The starting design is a 67-residue minibinder with three helices, modelled against tRNA/tmRNA (uracil-C(5))-methyltransferase.

Starting design: MFFYFRNPYDFKEAFRDYLDENYDYDDDDDDDGDEDYEQWLSYLFEFYKKYGLTSEEYLDYYQFYFF

Target: MAVPVVDPSRYDDQLEAKHARLSAQFARFDPPSLEVYSSPASHYRQRCEFRVWHEGDDLFYAMFEVDSDDPKKKRVVRVDDYPVASRCINELMPRLLDAVRDNPTLRRKLFQVEFLTTLSGEALITLVYHRPLDEPWEVEAHRLQHELGASIIGRSRKQRRVLERDHVWERLAVEGREFIYQQVENSFTQPNAEICKAMLTWARDVTRDSQDRDLVELYCGNGNFTIALAENFRSVLATEISRTSVASAKTNLAANHIDNATVARMSAEEFAAALKGEKGGRRVAEMGLEDYDFSTVLVDPPRAGLDARSCEQLSGYRRIVYISCNPDTLEDNLERLERTHVMTRFALFDQFPWTHHCECGVLLERRA

In silico complex, binder last:
Amino acid sequence: MAVPVVDPSRYDDQLEAKHARLSAQFARFDPPSLEVYSSPASHYRQRCEFRVWHEGDDLFYAMFEVDSDDPKKKRVVRVDDYPVASRCINELMPRLLDAVRDNPTLRRKLFQVEFLTTLSGEALITLVYHRPLDEPWEVEAHRLQHELGASIIGRSRKQRRVLERDHVWERLAVEGREFIYQQVENSFTQPNAEICKAMLTWARDVTRDSQDRDLVELYCGNGNFTIALAENFRSVLATEISRTSVASAKTNLAANHIDNATVARMSAEEFAAALKGEKGGRRVAEMGLEDYDFSTVLVDPPRAGLDARSCEQLSGYRRIVYISCNPDTLEDNLERLERTHVMTRFALFDQFPWTHHCECGVLLERRA
Amino acid sequence: MFFYFRNPYDFKEAFRDYLDENYDYDDDDDDDGDEDYEQWLSYLFEFYKKYGLTSEEYLDYYQFYFF
């Protein structure tokens, strides 16, 4: 439970350890050869947040660790730079503190700084305070925004002050295409943009010959996979429950000129009920579910994975594209899904070098 | 455990709402980092206990999503 230690000379060693662990863990499913997608060894995270520590006149970024021998013991770790974070974040970190340190209005009760950057060079900084924000703060924050060349948001108890914008635009080059994504402050995005490109490339490859039927995507977020996969399918129906994410996904569809995808604000459970005819009404009728012929379902579930009912619902699809941030829950779900499906593609995406976390992709195809 | 949230930002927003209702920030001019941090941590640990998480599990998740 420590701050990651980056040692680029050992990148291949840590990746090989993940490869060996996943190969052993999933051996019982008779998987195909594991496809491995490496990351930059450093500067790979496009978003980070740090506690701001006030110690007398000193002001610095901090993270915290839990003592493995005493979980009640927490310690603050000074972080002057963070090799995991993007170069843009590391360039902004000292400039922000230098601008804040001698400005009492910007410094007083500053608790946390949240960075969001893109490969395209955009940056958004959220400053979290344990005090009310007022007009004097906004004056100084606007000057800070100009000085840093980054958009500023201020947050405090029940306050959110957006000075310029609440989002950045990411541009991902995938297979000779450029996909553009609005990434909204405080909404999920893949933190490793290079691995995001690898995951999109893999997902496009495993679905390449799918144009005669439709895709359903559950938990679509801001449309990350939706947009990249749309050209492989006749049409795409993407579901998401978050109002902010649905709005962002629709914005992103328009920005990429995708005209064969529809985003519906609906839970996976509501969708399953609607598809079986157990949920009706005007909204469901307007979806035109009878006009879809879904050959493929894509899921990118949270770390909990899928429950048994969700696995049964997925088993009705000819193909399942399963993106997982947790190999253990993926393994649990595969124990159920292997009854009806066989794993035909298996991938490791090293989204978080220097951590034990593994991102996986699995293509499951129904047995004949 | 942490599995009540489908999206790590749903957890973050829920915690922010929890703080807004339960933690009245000290807004005097004293920037005592240790004391403010310890109070924030106590609210964080009370919050994640509602979901059956240990402090180690939560910190691992937090670093996964946000650091």

No affinity experiment stands behind what follows; the structures and binding outcomes are all predictions.

The binder's first helix runs from target Phe188, past Glu49 and Glu114, to Arg157 and Lys158. An acidic loop then passes target Arg108 and Lys109. The second helix lies across target Arg51, Trp53, Phe64, Phe111 and His130, and the third brings aromatic side chains toward target Glu49 and Arg303. Each variant is made from the best design so far and compared with it.

What happens to binding in the D60Y variant?

Result: It is predicted to go up. In the third helix, binder Asp60 hydrogen-bonds to target His357, whereas tyrosine rests against target Arg303. The benefit may come from adding a broad aromatic surface or from removing a charge that is costly to shield from water. D60Y is carried forward.

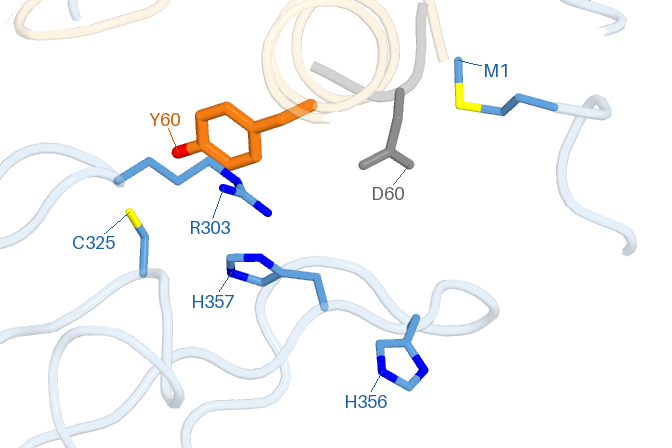
D60Y, with the old side chain in gray, the new one in orange, and target residues including Arg303 and His357 in blue. In every panel, a dashed line is a polar contact in that particular model; the discussion ignores those that don't recur across predictions.

Does the E21D+Y25L+D34G variant gain or lose affinity for the target?

Result: It loses predicted affinity. Shortening binder Glu21 in the first helix breaks its salt bridge to target Lys158. In the loop, binder Tyr25 hydrogen-bonds to the backbone of target Tyr129 and Arg157; leucine, with no hydroxyl, keeps only a contact with target His130. Binder position 34 only grazes the target either way, though glycine may loosen the second helix. Any of these could contribute.

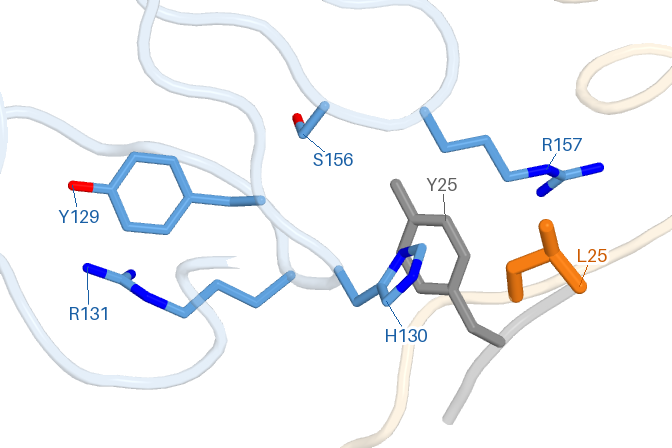
Y25L beside target Tyr129, His130, Arg131 and Arg157.

Is E21W deleterious to binding of the target?

Result: Yes, it is predicted to be deleterious. Binder Trp21 lies against target Lys158 but cannot form glutamate's salt bridge, and binder Asp20 loses its packing against target Arg157. A bulky neutral ring seems a poor match for this basic loop.

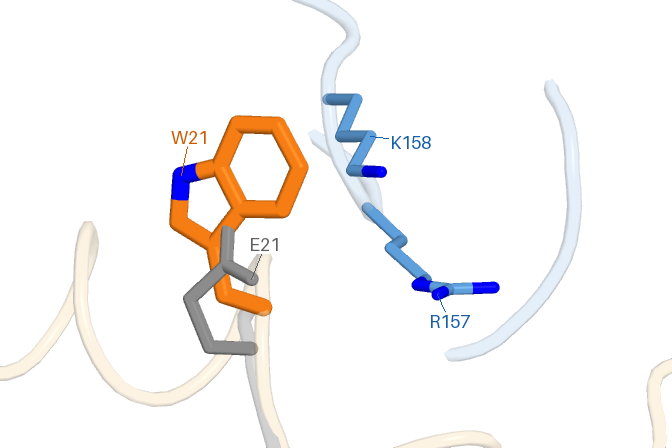
E21W beside target Arg157 and Lys158.

What happens to binding in the E21D+D36E+F64Y variant?

Result: It is expected to go down. Binder Asp21 again falls short of a salt bridge with target Lys158. In the second helix, binder Glu36 preserves aspartate's contacts with target Phe111 and His130. In the third, binder Tyr64 keeps phenylalanine's contacts and adds target His357. Position 21 shows the clearest local loss, but the mutations are not tested separately.

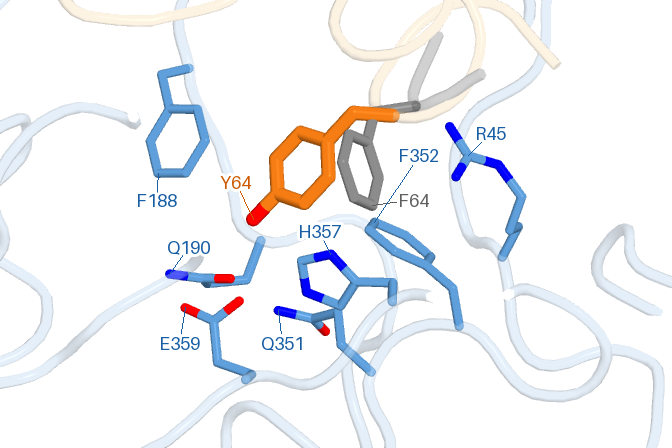
Binder F64Y among target Arg45, Phe188, Phe352 and His357.

Does the R6W+E13S+Y25R variant gain or lose affinity?

Result: It loses a great deal of predicted affinity. Binder Arg6, just before the first helix, gives up a salt bridge to target Glu240, and tryptophan lies along target Asp300, Pro301 and Pro302. Binder position 13 stays marginal. Binder Arg25 loses tyrosine's hydrogen bonds and brings positive charge to a site flanked by target Arg131 and Arg157. Poorer charge matching at positions 6 and 25 is a plausible cause.

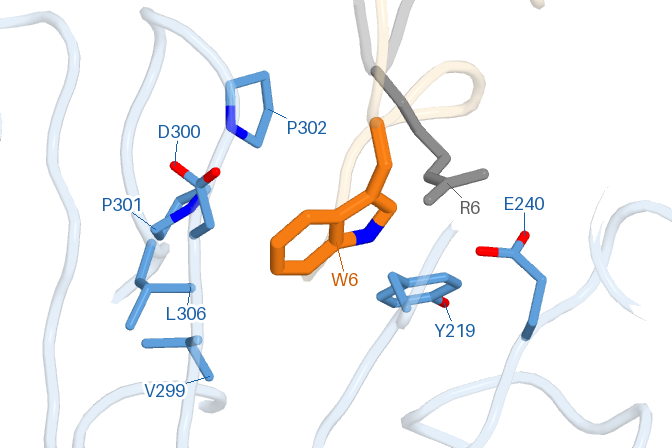
R6W near target Tyr219, Glu240, Asp300, Pro301 and Pro302.

Is D20Y deleterious to binding of the target?

Result: Yes, severely so in the prediction. Binder Asp20, in the first helix, nestles against target Arg157 and Lys158 and hydrogen-bonds with both. With tyrosine, the binder cannot be placed reliably, so there are no new contacts to interpret. This single mutation suggests that a small acidic side chain matters here.

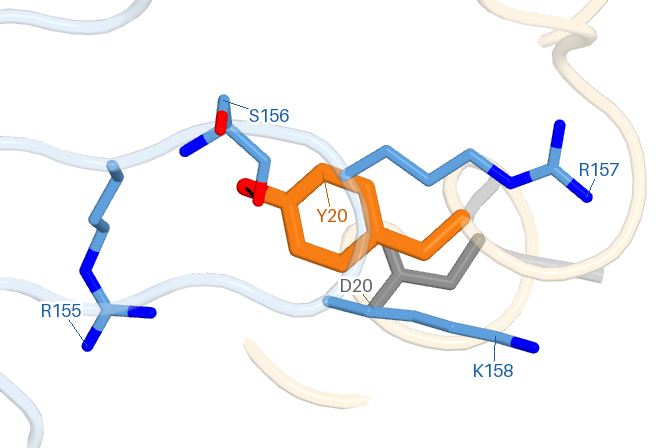
D20Y with target Arg155, Ser156, Arg157 and Lys158.

What happens to binding in the K12M+Y25E+L59F variant?

Result: It is predicted to fall sharply. In the first helix, methionine removes the charge that pairs binder Lys12 with target Glu49 and Glu114. The binder also loses the Tyr25 ring, and its Leu59, which meets target Met1 and Val66, becomes bulkier. The modelled placement is too uncertain to show new contacts, and the blame cannot be divided.

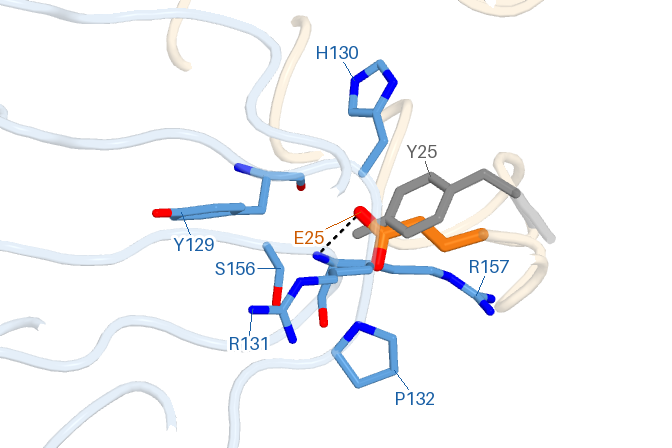
Y25E with target Tyr129, His130, Arg131 and Arg157.

Does the Q63E variant gain or lose affinity?

Result: Neither; predicted affinity is about unchanged. Glutamine and glutamate at this third-helix position both touch target Met1. Their shapes are similar and the new charge finds no partner, which may explain the tie. Binder Gln63 stays.

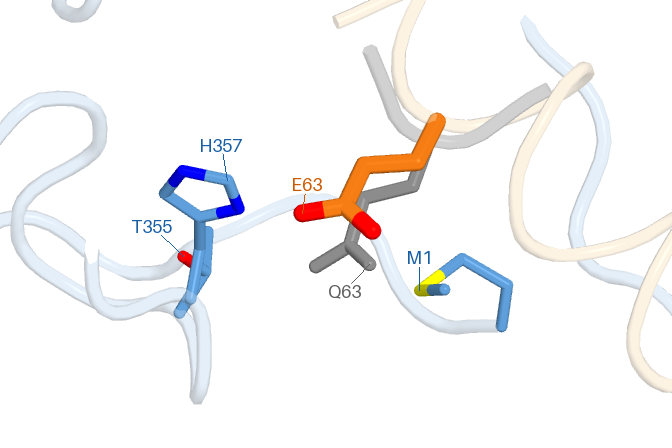
Q63E near target Met1, Thr355 and His357.

Is D27N deleterious to binding of the target?

Result: No, it is predicted to be neutral. In the loop, binder Asp27 forms a salt bridge with target Arg108 and touches target Pro132, while asparagine holds no lasting contact. The bridge from binder Asp29 to the same arginine also goes, so these charge pairs, perhaps weakened by surrounding water, appear dispensable. The mutation is not kept.

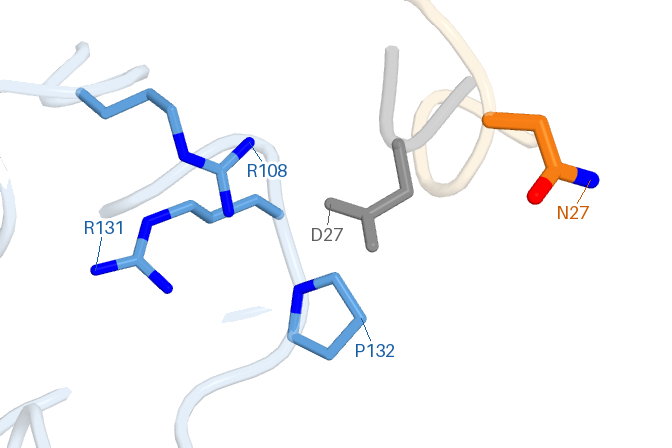
D27N near target Arg108, Arg131 and Pro132.

What happens to binding in the Y9H+D29E+D36S variant?

Result: It is expected to go down. In the first helix, binder Tyr9 hydrogen-bonds to target Arg47; the shorter histidine bonds to the backbone of target Asn186 instead. Binder Glu29 trades aspartate's salt bridge for a backbone hydrogen bond to target Lys109. Binder Ser36 loses the hydrogen bond to target His130 and only brushes the surface. Positions 9 and 36 are the likelier causes, since neutral variants also lose the Asp29 bridge.

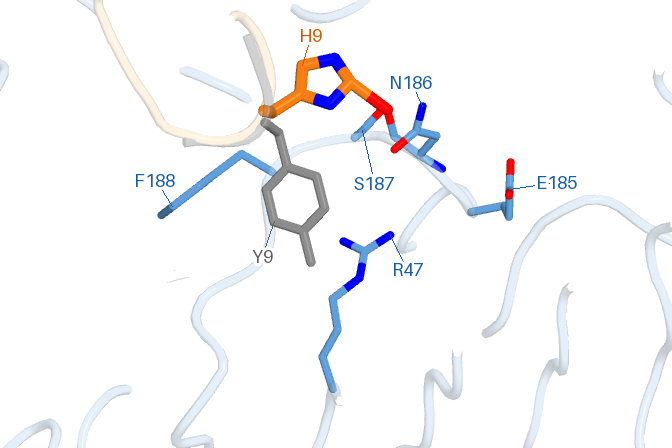
Y9H beside target Arg47, Asn186, Ser187 and Phe188.

Does the Y60W variant gain or lose affinity?

Result: Neither; computed affinity is much the same. Binder Trp60 leans on target Met1, whereas tyrosine meets target Arg303. The earlier gain at this position therefore probably reflects having a ring, or losing aspartate, more than one particular contact. Binder Tyr60 stays.

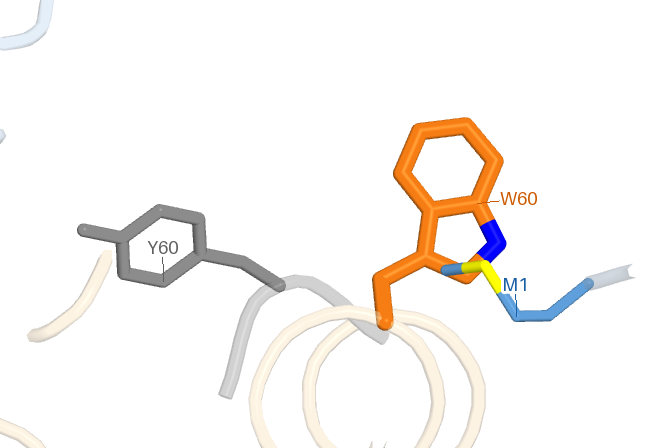
Y60W near target Met1, with the old binder laid onto the new pose.

Is Y37M deleterious to binding of the target?

Result: No, it is modelled as neutral. In the second helix, binder Tyr37 sits against target Arg51, Trp53 and Phe64. Flexible methionine covers the same residues and also reaches target Lys74 and Phe111. The ring appears replaceable, and the extra contacts bring no evident benefit. Methionine is not adopted.

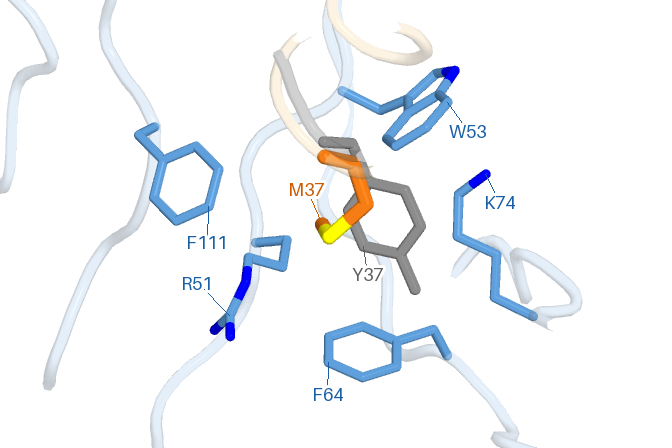
Y37M among target Arg51, Trp53, Phe64, Lys74 and Phe111.

What happens to binding in the E13R+G33P+Y65F variant?

Result: It is predicted to go up. Binder Arg13 hydrogen-bonds to the backbone of target Asn186, which glutamate hardly reaches. Binder Pro33 fits against target Trp53 and His54, where glycine offers little surface, and may stiffen the start of the second helix. Binder Phe65 settles against target Glu49, which tyrosine only skims. The gain belongs to the set, and all three are carried forward.

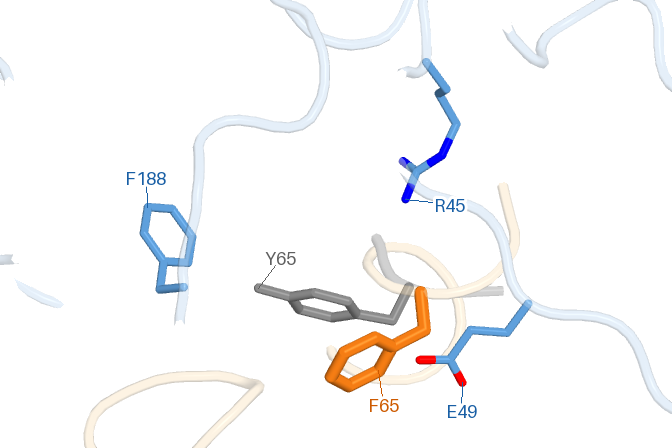
Y65F near target Arg45, Glu49 and Phe188.

Does the R13T variant gain or lose affinity?

Result: Neither; predicted affinity holds roughly steady. With threonine, the hydrogen bonds from binder positions 13 and 16 to target Asn186 disappear. They are thus unlikely to explain the preceding gain, which could stem from binder Pro33, Phe65 or the removal of Glu13. Arginine is retained.

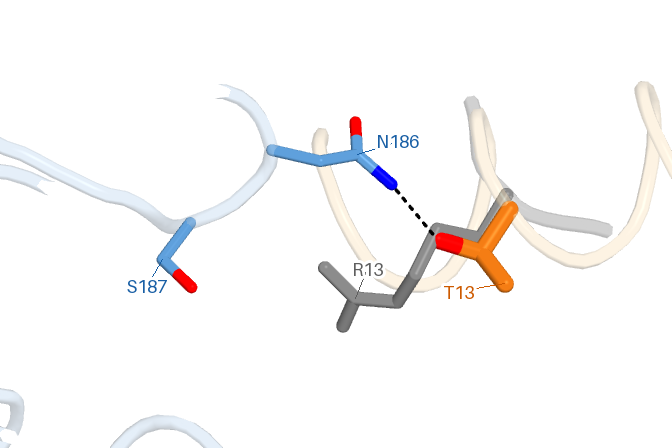
R13T beside target Asn186 and Ser187.

Is W40E deleterious to binding of the target?

Result: Yes, it is expected to weaken binding. In the second helix, binder Trp40 spreads over target Arg51 and Phe111. Glutamate forms a salt bridge with the arginine but leaves the phenylalanine. The charge pair apparently cannot make up for the large ring's packing.

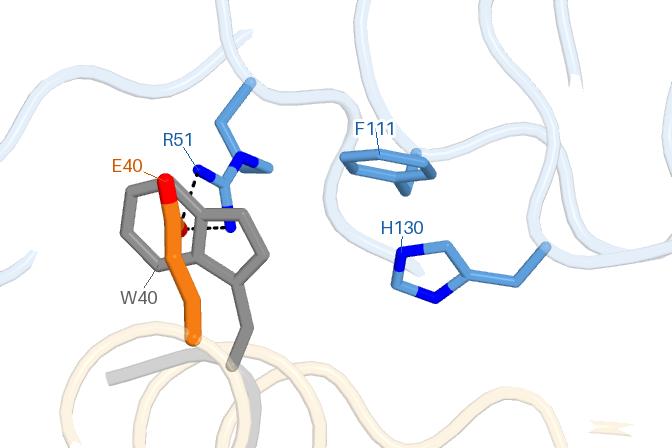
W40E near target Arg51, Phe111 and His130.

What happens to binding in the Y9N variant?

Result: It is predicted to go down. Like histidine before it, binder Asn9 bonds to the backbone of target Asn186 and loses touch with target Arg47. Binder Lys12 also ends up near that arginine, a like charge. Both replacements suggest that tyrosine's reach is useful here.

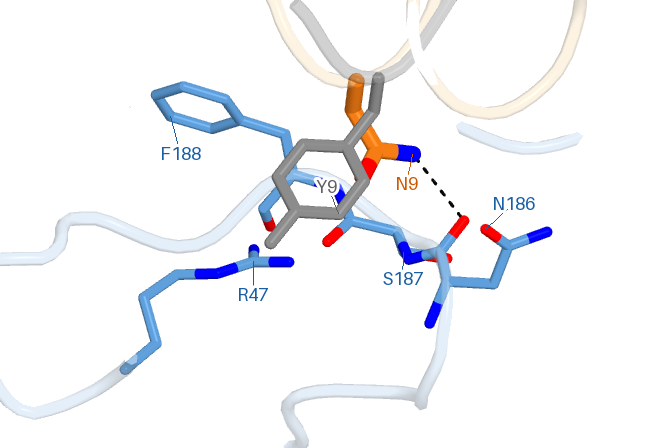
Y9N beside target Arg47, Asn186, Ser187 and Phe188.

Does the Y37E variant gain or lose affinity?

Result: It gains predicted affinity. Binder Glu37 keeps tyrosine's contacts with target Trp53 and Phe64 while forming salt bridges with target Arg51 and Lys74. Since uncharged methionine makes little difference here, charge pairing is the likely benefit. The bridge from binder Glu21 to target Lys158 disappears, so it cannot be essential. Y37E is carried forward.

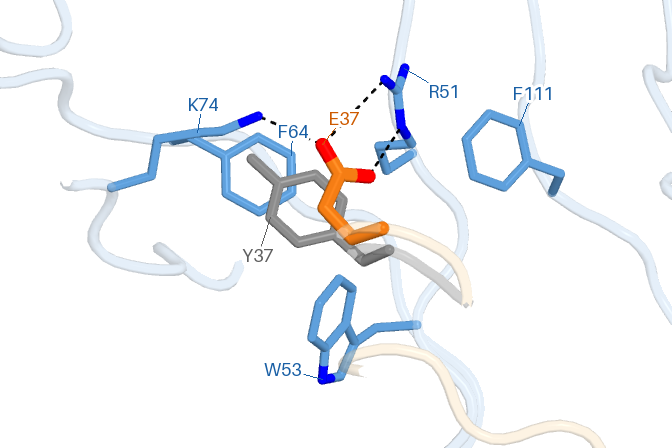
Y37E among target Arg51, Trp53, Phe64, Lys74 and Phe111.

The best design overall carries E13R+G33P+Y37E+D60Y+Y65F. It is predicted to bind far better than the starting design, and its interface is modelled with confidence.

Final design: MFFYFRNPYDFKRAFRDYLDENYDYDDDDDDDPDEDEEQWLSYLFEFYKKYGLTSEEYLYYYQFFFF

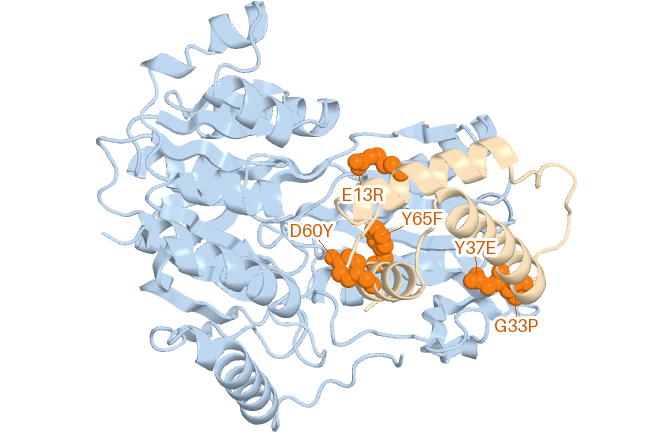
The final complex, with the target in pale blue, the binder in pale orange, and side chains that differ from the start as orange spheres.

The predictions favor a binder that matches this target's charges while preserving its packing. On the first helix, they favor tyrosine at position 9, reaching target Arg47, and a small acid at 20, against target Arg157 and Lys158. Glutamate is preferred at 21, although its salt bridge does not fully explain why. Binder Lys12, paired with target Glu49 and Glu114, and binder Tyr25 and Asp36, both beside target His130, also look worth keeping, though they are changed only in combinations.

On the second helix, the predictions favor an acid at 37, bridging target Arg51 and Lys74, and a large ring at 40, covering target Phe111. On the third, they favor an aromatic residue over aspartate at 60. Binder Arg13, Pro33 and Phe65 help as a group, with threonine serving about as well at 13, while positions 27 and 63 tolerate swaps between acid and amide. The changes to avoid are bulky rings at 20 or 21, shorter side chains at 9, and giving up the ring at 40 for a salt bridge.